Mutating a nanobody against a RelE/StbE family toxin

A glutamine on one of the target's strands was the distinctive residue of this site, a polar side chain in otherwise fairly greasy company. The target was a bacterial mRNA interferase toxin of the RelE/StbE family, from a type II toxin-antitoxin system, and the binder was a nanobody. All structures and binding effects here were computed, not measured, so treat them as informed guesses.

Target sequence: MVLYKTPSFIRAAKQLIKKNPYISNDFKNTLEKLAEDPFDAQLKTHKLKGRLFGSYACSVNYEIRIIFQLIKDDDKREKIILFEGIGTHDNVY

Starting nanobody: EVQLVESGGGVVQPGGSLRLSCVASRIPSPPEAMAWYRQTPGNQRDWLATILLEGGTSYADSVKGRFTVSRDNAKNTVYLQMNSLRPEDTALYYCRDYDYNYWGQGTLVTVSS

Modelled complex:
């Protein structure tokens, strides 16, 4: 999987880790798992509804979620994760 | 600040076609990821399609096979070709820039007999 991190996602992730340095390893491990398999059971990936329909959420830990889309182009044989956001459950939904 | 302007909406009969455009301006480079959404009154916006700078696309099941997203990077423009339109496709259509998380003002599509 190719990971695309938008400028807004990068900014939000840096701010979150600055305030919560203890999640740094969980964040790194989550990105590694997403790159291998976005549906790994440990990620608890699920489809979203409403305004975020078409996107997925996964868990960094109990509180922190990453919101993303999966982009597939069979002609180019590329599978891409487009990161939309990161934060607590209440802040991302 | 990025500015997105949608156009190409109008009134069309069921079974007809429309091509929407979204022009992005005030950007340093073409956005990596752009999407189309639509909204009916009183409801949340529904995602329809996403397109990446290098051509990767993804579609909602409700429009797969009828709608095609494309882009012209030289013009910073993303298109939505809508075929086989149905009354249920009547909505305000928005484009979205994922790189900077901006939205356009929307263009109205009305499908009625």
């Amino acid at each position: 999987m190719v990971l695309y991190k938008t400028p807004s996602f990068i900014r939000a992730a840096k701010q979150l880790i600055k305030k919560n340095p203890y999640i740094s390893n969980d964040f790194k491990n989550t990105l590694e798992k997403l790159a291998e398999d976005p549906f790994d059971a440990q990620l608890k990936t699920h489809k979203l509804k409403g305004r975020l329909f078409g996107s997925y959420a996964c868990s960094v830990n109990y509180e922190i979620r990453i919101i993303f889309q999966l982009i597939k182009d069979d002609d180019k044989r590329e599978k891409i994760i487009l990161f939309e956001g990161i934060g607590t459950h209440d802040n991302v939904y | 600040e990025v500015q997105l302007v949608e156009s190409g909406g109008g009134v069309v009969q069921p079974g007809g076609s429309l091509r929407l455009s979204c022009v992005a301006s005030r950007i340093p480079s073409p956005p990596e990821a752009m999407a189309w959404y639509r909204q009916t009154p009183g409801n949340q916006r529904d995602w329809l399609a996403t397109i990446l700078l290098e051509g990767g696309t993804s579609y909602a099941d409700s429009v797969k096979g009828r709608f095609t997203v494309s882009r012209d990077n030289a013009k910073n423009t993303v298109y939505l070709q809508m075929n086989s339109l149905r009354p249920e496709d009547t909505a305000l259509y928005y484009c979205r820039d994922y790189d900077y998380n901006y939205w356009g003002q929307g263009t109205l599509v009305t499908v009625s007999s």

Numbering runs sequentially along each chain, with no antibody scheme. That glutamine, target Q69, began with hydrogen bonds to binder T50 and Y98. In CDR1, E32 lay against target Y4 and A33 against target L82. CDR2 covered target I71 and I80, while framework Q44 and W47 reached the target's G50 to G54 loop. In CDR3, R96 formed a salt bridge with target E84 and D99 hydrogen bonded to target Y4. Each variant was made from, and compared with, the best design so far, which I call the template.

With S58→A in place in CDR2, predicted binding rose. Both side chains rested on target I71, and dropping the hydroxyl plausibly suited that hydrophobic neighbour. Elsewhere, binder W47 gained contact with target Q69, binder L52 reached target L82, and the backbones of binder T57 and target K72 formed a hydrogen bond. This variant became the template.

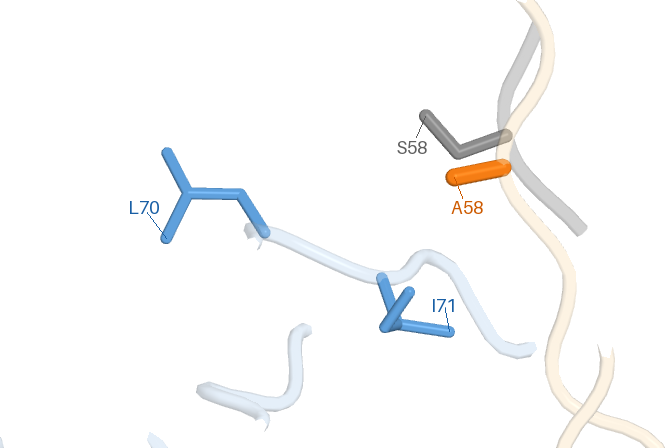
S58→A beside target L70 and I71, with the old side chain in gray, the new one in orange and target residues in blue. Only one of the repeated predictions is pictured each time, with dashes for its possible hydrogen bonds; the description keeps to bonds found in a majority of the models.

Under A58→R, computed affinity went down. Alanine had sat against target I71, but with arginine no reliable pose emerged, so there were no new contacts to read. A long, charged side chain was probably hard to accommodate there. Alanine stayed.

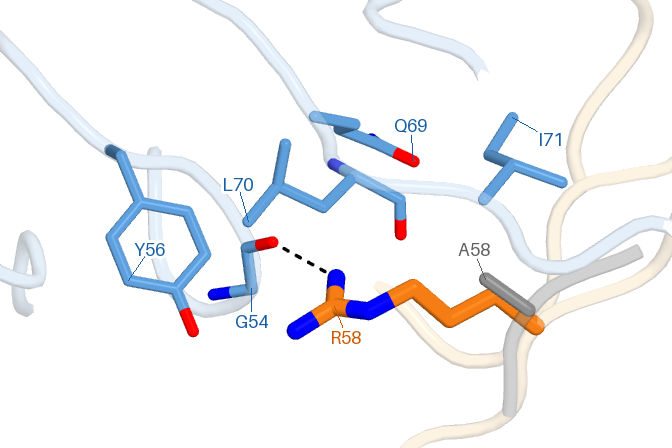
A58→R with target G54, Y56, Q69, L70 and I71.

Predicted binding for the CDR3 variant D99→E seemed weaker than for the template, where the aspartate lay against target P7 and bonded backbone to backbone with target S8. Glutamate hydrogen bonded to the S8 backbone and reached target R11 for a salt bridge, but the pose moved. Despite some added packing elsewhere, binder Q44 lost target R51 and binder W47 lost target Q69, which may have outweighed the new charge pair.

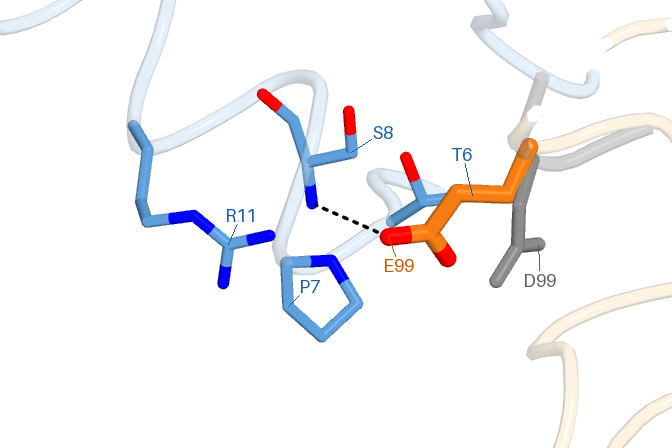
D99→E with target T6, P7, S8 and R11, the old binder laid onto the new pose.

As for Y100→I, also in CDR3, the model had it binding more loosely. Tyrosine had leaned on target P7, whereas isoleucine found no lasting contact. Binder D99 also traded its backbone pairing with target S8 for a different hydrogen bond, and the backbone of binder E32 gained one to target Y4. Aromatic rings stack well on proline, and a shorter, branched side chain probably could not stand in.

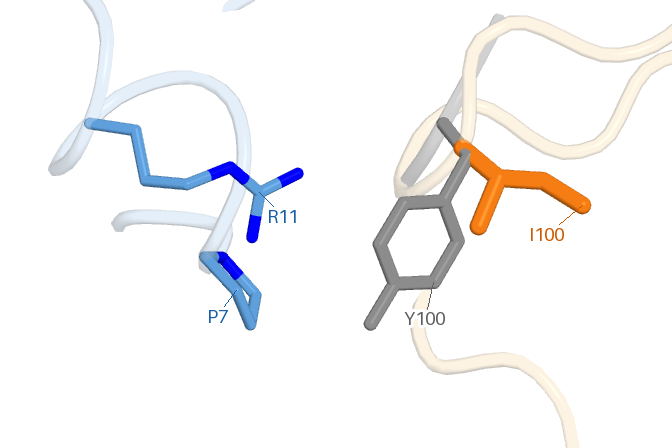
Y100→I with target P7 and R11.

A33→I in CDR1 yielded a binder predicted to grip far less firmly than the template. Alanine's methyl group had fitted against target L82, and the isoleucine variant could not be placed with confidence. Isoleucine would normally pair well with leucine, so I suspect a shortage of room.

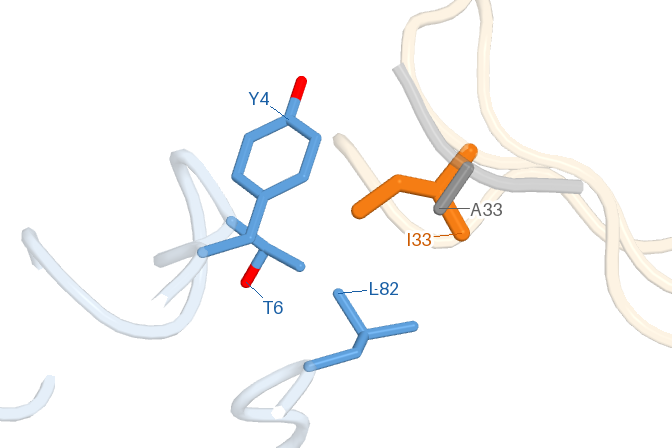
A33→I with target Y4, T6 and L82.

With D99→K in place, modelled binding fell. The aspartate's contacts with target P7 and S8 gave way to an uncertain pose. Lysine added length and reversed the charge near target R11, and either could have hurt, though there was no dependable structure to check.

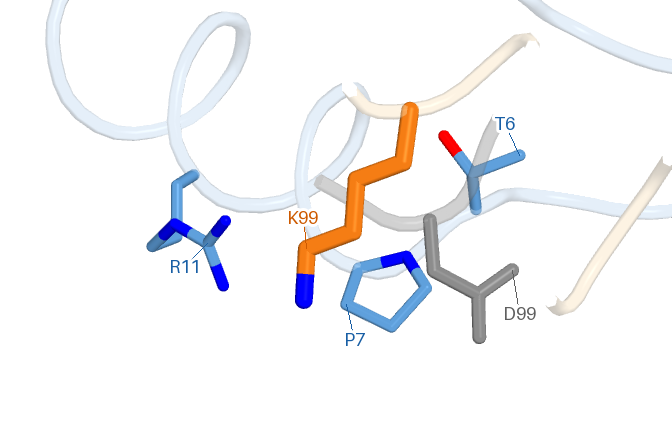
D99→K with target T6, P7 and R11.

Under D99→L, expected affinity went down. The nanobody adopted a different pose, in which leucine only grazed target T6, S8, F83 and E84. Leucine is roughly aspartate's shape without its polarity, so shape alone apparently could not hold the loop against target P7 and S8.

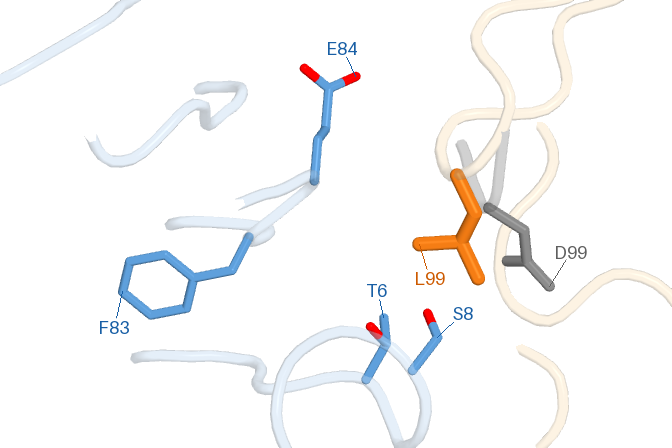
D99→L with target T6, S8, F83 and E84, the old binder laid onto the new pose.

Binding strength for the D99→S variant was predicted to be lower than for the template. Serine merely brushed target P7, S8 and R11, and neighbouring binder Y100 came off P7, although the backbone of binder E32 gained a hydrogen bond to target Y4. Being small and polar was not enough. Aspartate's combination of length and charge seemed to position this stretch of CDR3, and it stayed.

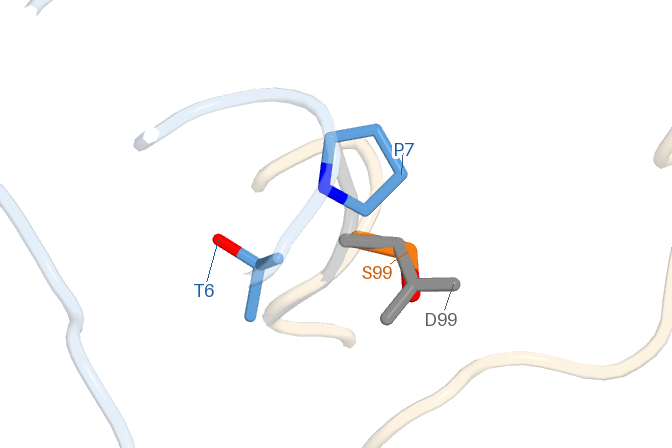
D99→S with target T6 and P7.

As for T57→W in CDR2, it was predicted to bind about as well as the template. The backbone hydrogen bond to target K72 survived, and the indole added packing against target K72 and D74. A main-chain bond can tolerate a side-chain swap, and a large ring on charged loop residues perhaps bought little. Threonine was kept.

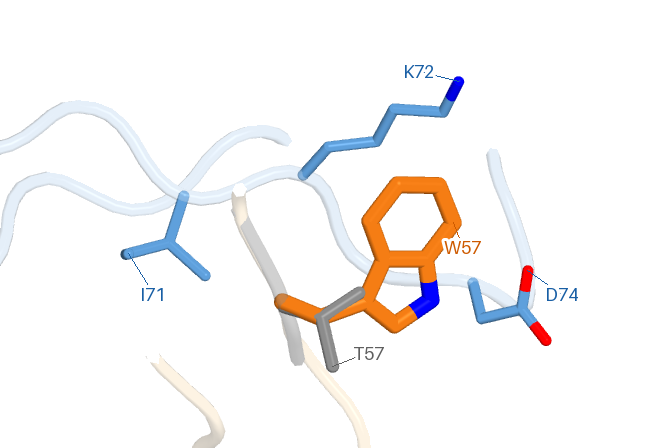
T57→W with target I71, K72 and D74.

P31→F in CDR1 yielded a binder expected to grip more firmly than the template. Neither residue held a consistent contact with the target, but next door the backbone of binder E32 gained a hydrogen bond to target Y4. Removing proline may have let the loop settle differently. That bond had also appeared in weaker variants, though, so it was at best a partial explanation. F31 was carried forward.

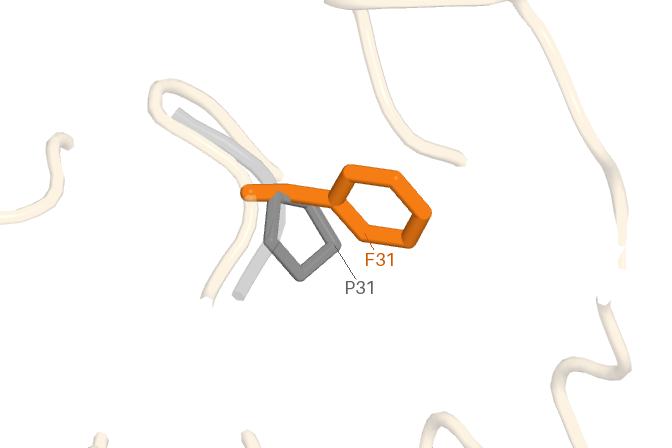
P31→F, with no target residue close enough to be drawn.

With the reversion A58→S in place, computed binding fell. Serine still touched target I71 and even added a hydrogen bond to the backbone of target L70, while the bond from binder E32 to target Y4 disappeared. A hydroxyl must shed water to enter an interface, and its new bond may not have repaid that cost. Alanine had now been favored over serine in both directions.

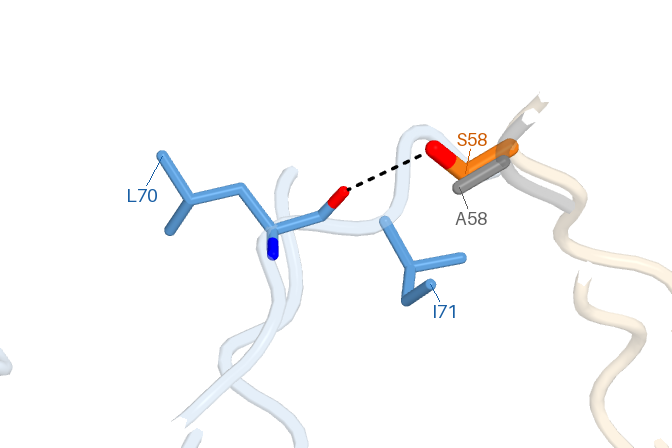
A58→S with target L70 and I71.

Under A33→P, predicted affinity went down sharply. Proline kept alanine's contact with target L82 and added target Y4 and T6, but the backbone of binder E32 lost its bond to Y4. More contact did not mean a better fit. Together with the isoleucine result, this suggested a spot with little room, and proline may have strained the backbone as well.

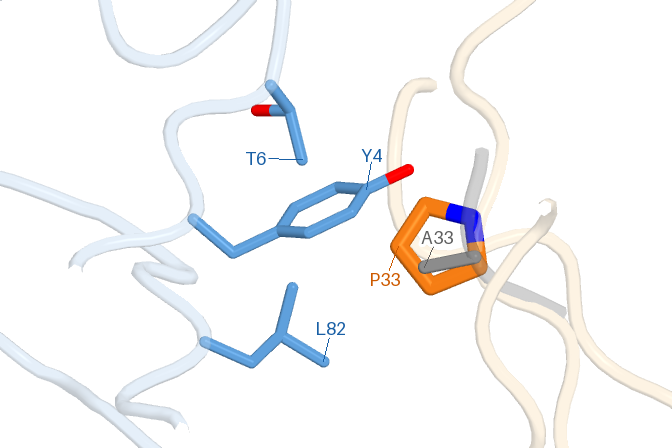
A33→P with target Y4, T6 and L82.

Modelled binding for the CDR2 variant L53→R seemed stronger than for the template. Leucine had only skimmed target Y4, and arginine had no persistent partner, so the contacts did not explain the gain. A charged residue may simply have suited a mostly exposed position. R53 joined A58 and F31 in the template.

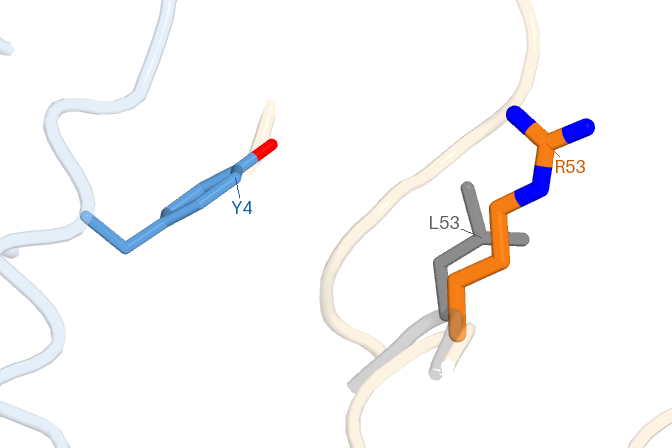
L53→R with target Y4.

As for T50→L in CDR2, it was predicted to bind much more loosely. Threonine had both hydrogen bonded to target Q69 and packed against target I71, while the leucine variant had no trustworthy pose. Leucine is bulkier and lacks a hydroxyl, so it likely crowded the site and deprived the glutamine of a partner. This one mutation could not separate those effects.

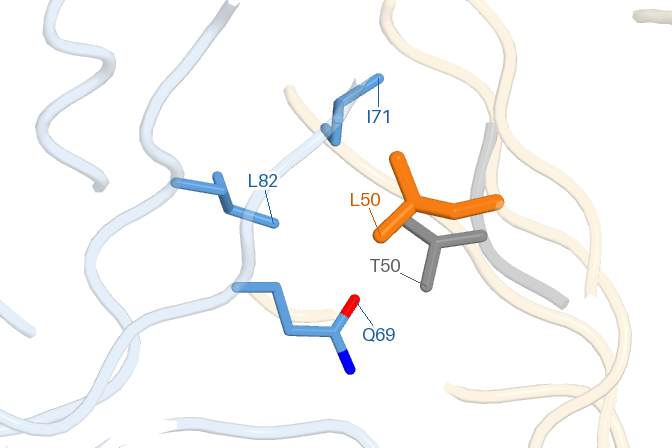
T50→L with target Q69, I71 and L82.

Y100→H yielded a binder that, in the prediction, gripped far less firmly than the template. Histidine did not maintain tyrosine's contact with target P7, and binder Y98 and D99 each lost backbone hydrogen bonding to target S8. As with isoleucine, losing the proline contact came with a disturbed neighbouring backbone. The larger tyrosine ring seemed to steady the loop.

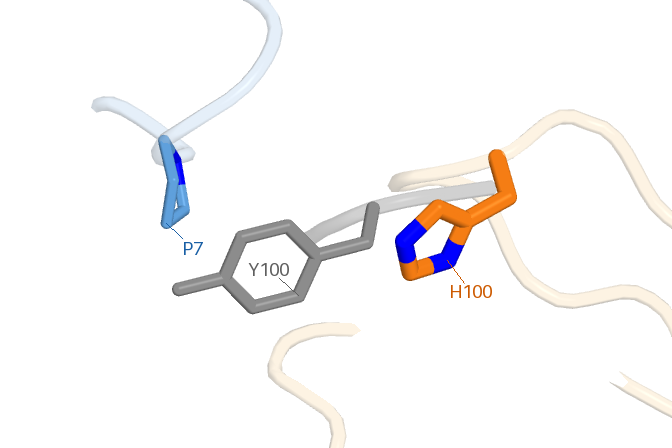
Y100→H with target P7.

With G55→I in place in CDR2, expected binding fell. Glycine had been only just within reach of target D73, whereas isoleucine packed against target I80. That hydrophobic pairing looked reasonable, so the contacts gave no reason for the drop. The loop may have needed glycine's backbone freedom.

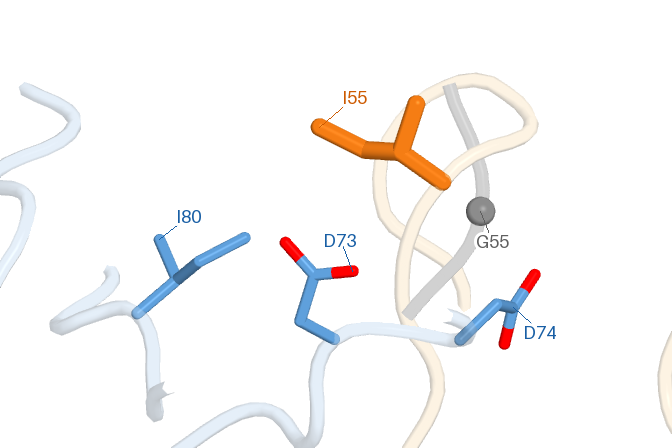
G55→I with target D73, D74 and I80.

Under G56→T, computed affinity went down a long way. Glycine had lightly touched target I71, K72 and D73. Threonine pressed on D73, and the pose shifted. Binder Q44 left target R51 for F53 and binder W47 lost target G54, while binder K64 gained a salt bridge to target D74 and binder E32 reached target P7. A branched side chain so close to the target probably pushed the nanobody out of position.

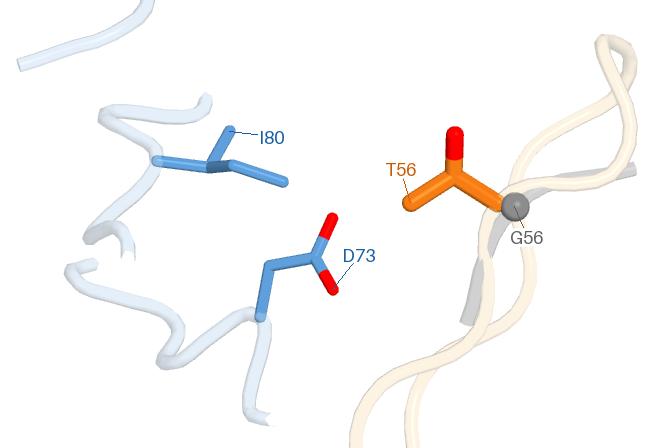
G56→T with target D73 and I80, the old binder laid onto the new pose.

Predicted binding for D99→E, now on the template carrying F31 and R53, seemed far weaker. Glutamate kept contact with target P7, hydrogen bonded extensively with target S8 and again formed a salt bridge to target R11, but lacked aspartate's backbone-to-backbone bond. Binder E32 moved from target Y4 to P7, binder Q44 gave up packing on target R51 while bonding to the backbone of target G50, and binder W47 lost target Q69. Once more, the longer side chain apparently gained locally at the expense of the wider fit.

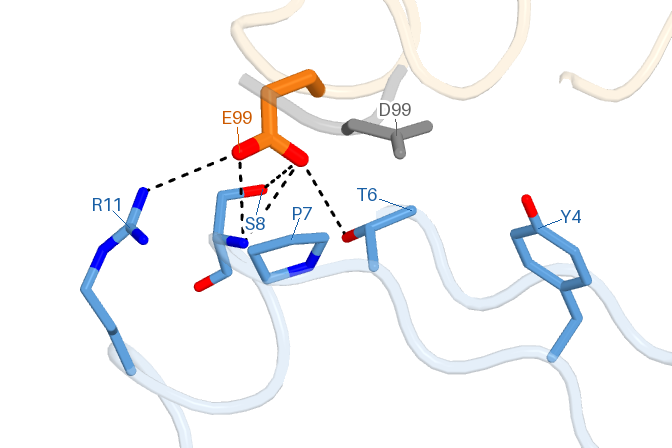
D99→E with target Y4, T6, P7, S8 and R11.

The best design overall was S58→A/P31→F/L53→R. It was predicted to bind far better than the starting nanobody, with moderate confidence in the modelled interface.

Final nanobody: EVQLVESGGGVVQPGGSLRLSCVASRIPSPFEAMAWYRQTPGNQRDWLATILREGGTAYADSVKGRFTVSRDNAKNTVYLQMNSLRPEDTALYYCRDYDYNYWGQGTLVTVSS

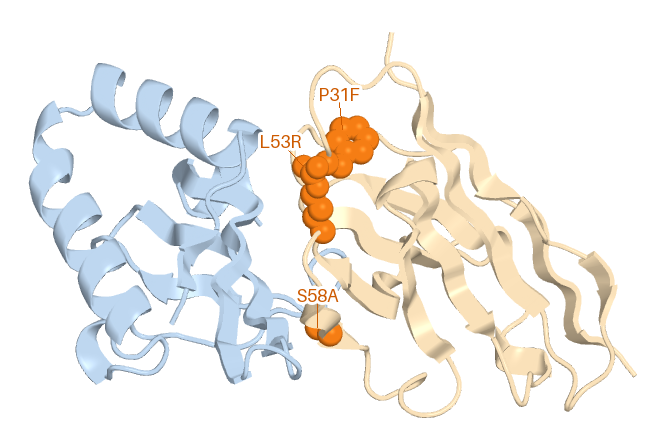
The whole final complex, with the target in pale blue, the binder in pale orange and side chains that differ from the start as orange spheres.

On the target's strands, the predictions favored compact side chains: binder T50 bonding to target Q69 and touching I71, and alanines at binder 58 and 33, facing target I71 and L82. At the start of the target's helix, they favored binder D99 and Y100 against P7, with CDR3 backbone bonds to S8. The rest of the interface came from residues that were never varied, namely binder L52 on the hydrophobic target patch of I71, I80 and L82, binder Y98 on target Q69, L82 and E84, binder E32 on target Y4, and binder Q44 and W47 along the target's G50 to G54 loop.

The predictions also favored keeping the glycines at binder 55 and 56. Position 57, which bound target K72 through its backbone, tolerated tryptophan, and F31 and R53 helped without steady target contact. They argued against extra bulk at binder 33, 50 or 58, smaller replacements for Y100, and any of the tested substitutes for D99, including a glutamate reaching for target R11 while contacts elsewhere slipped away.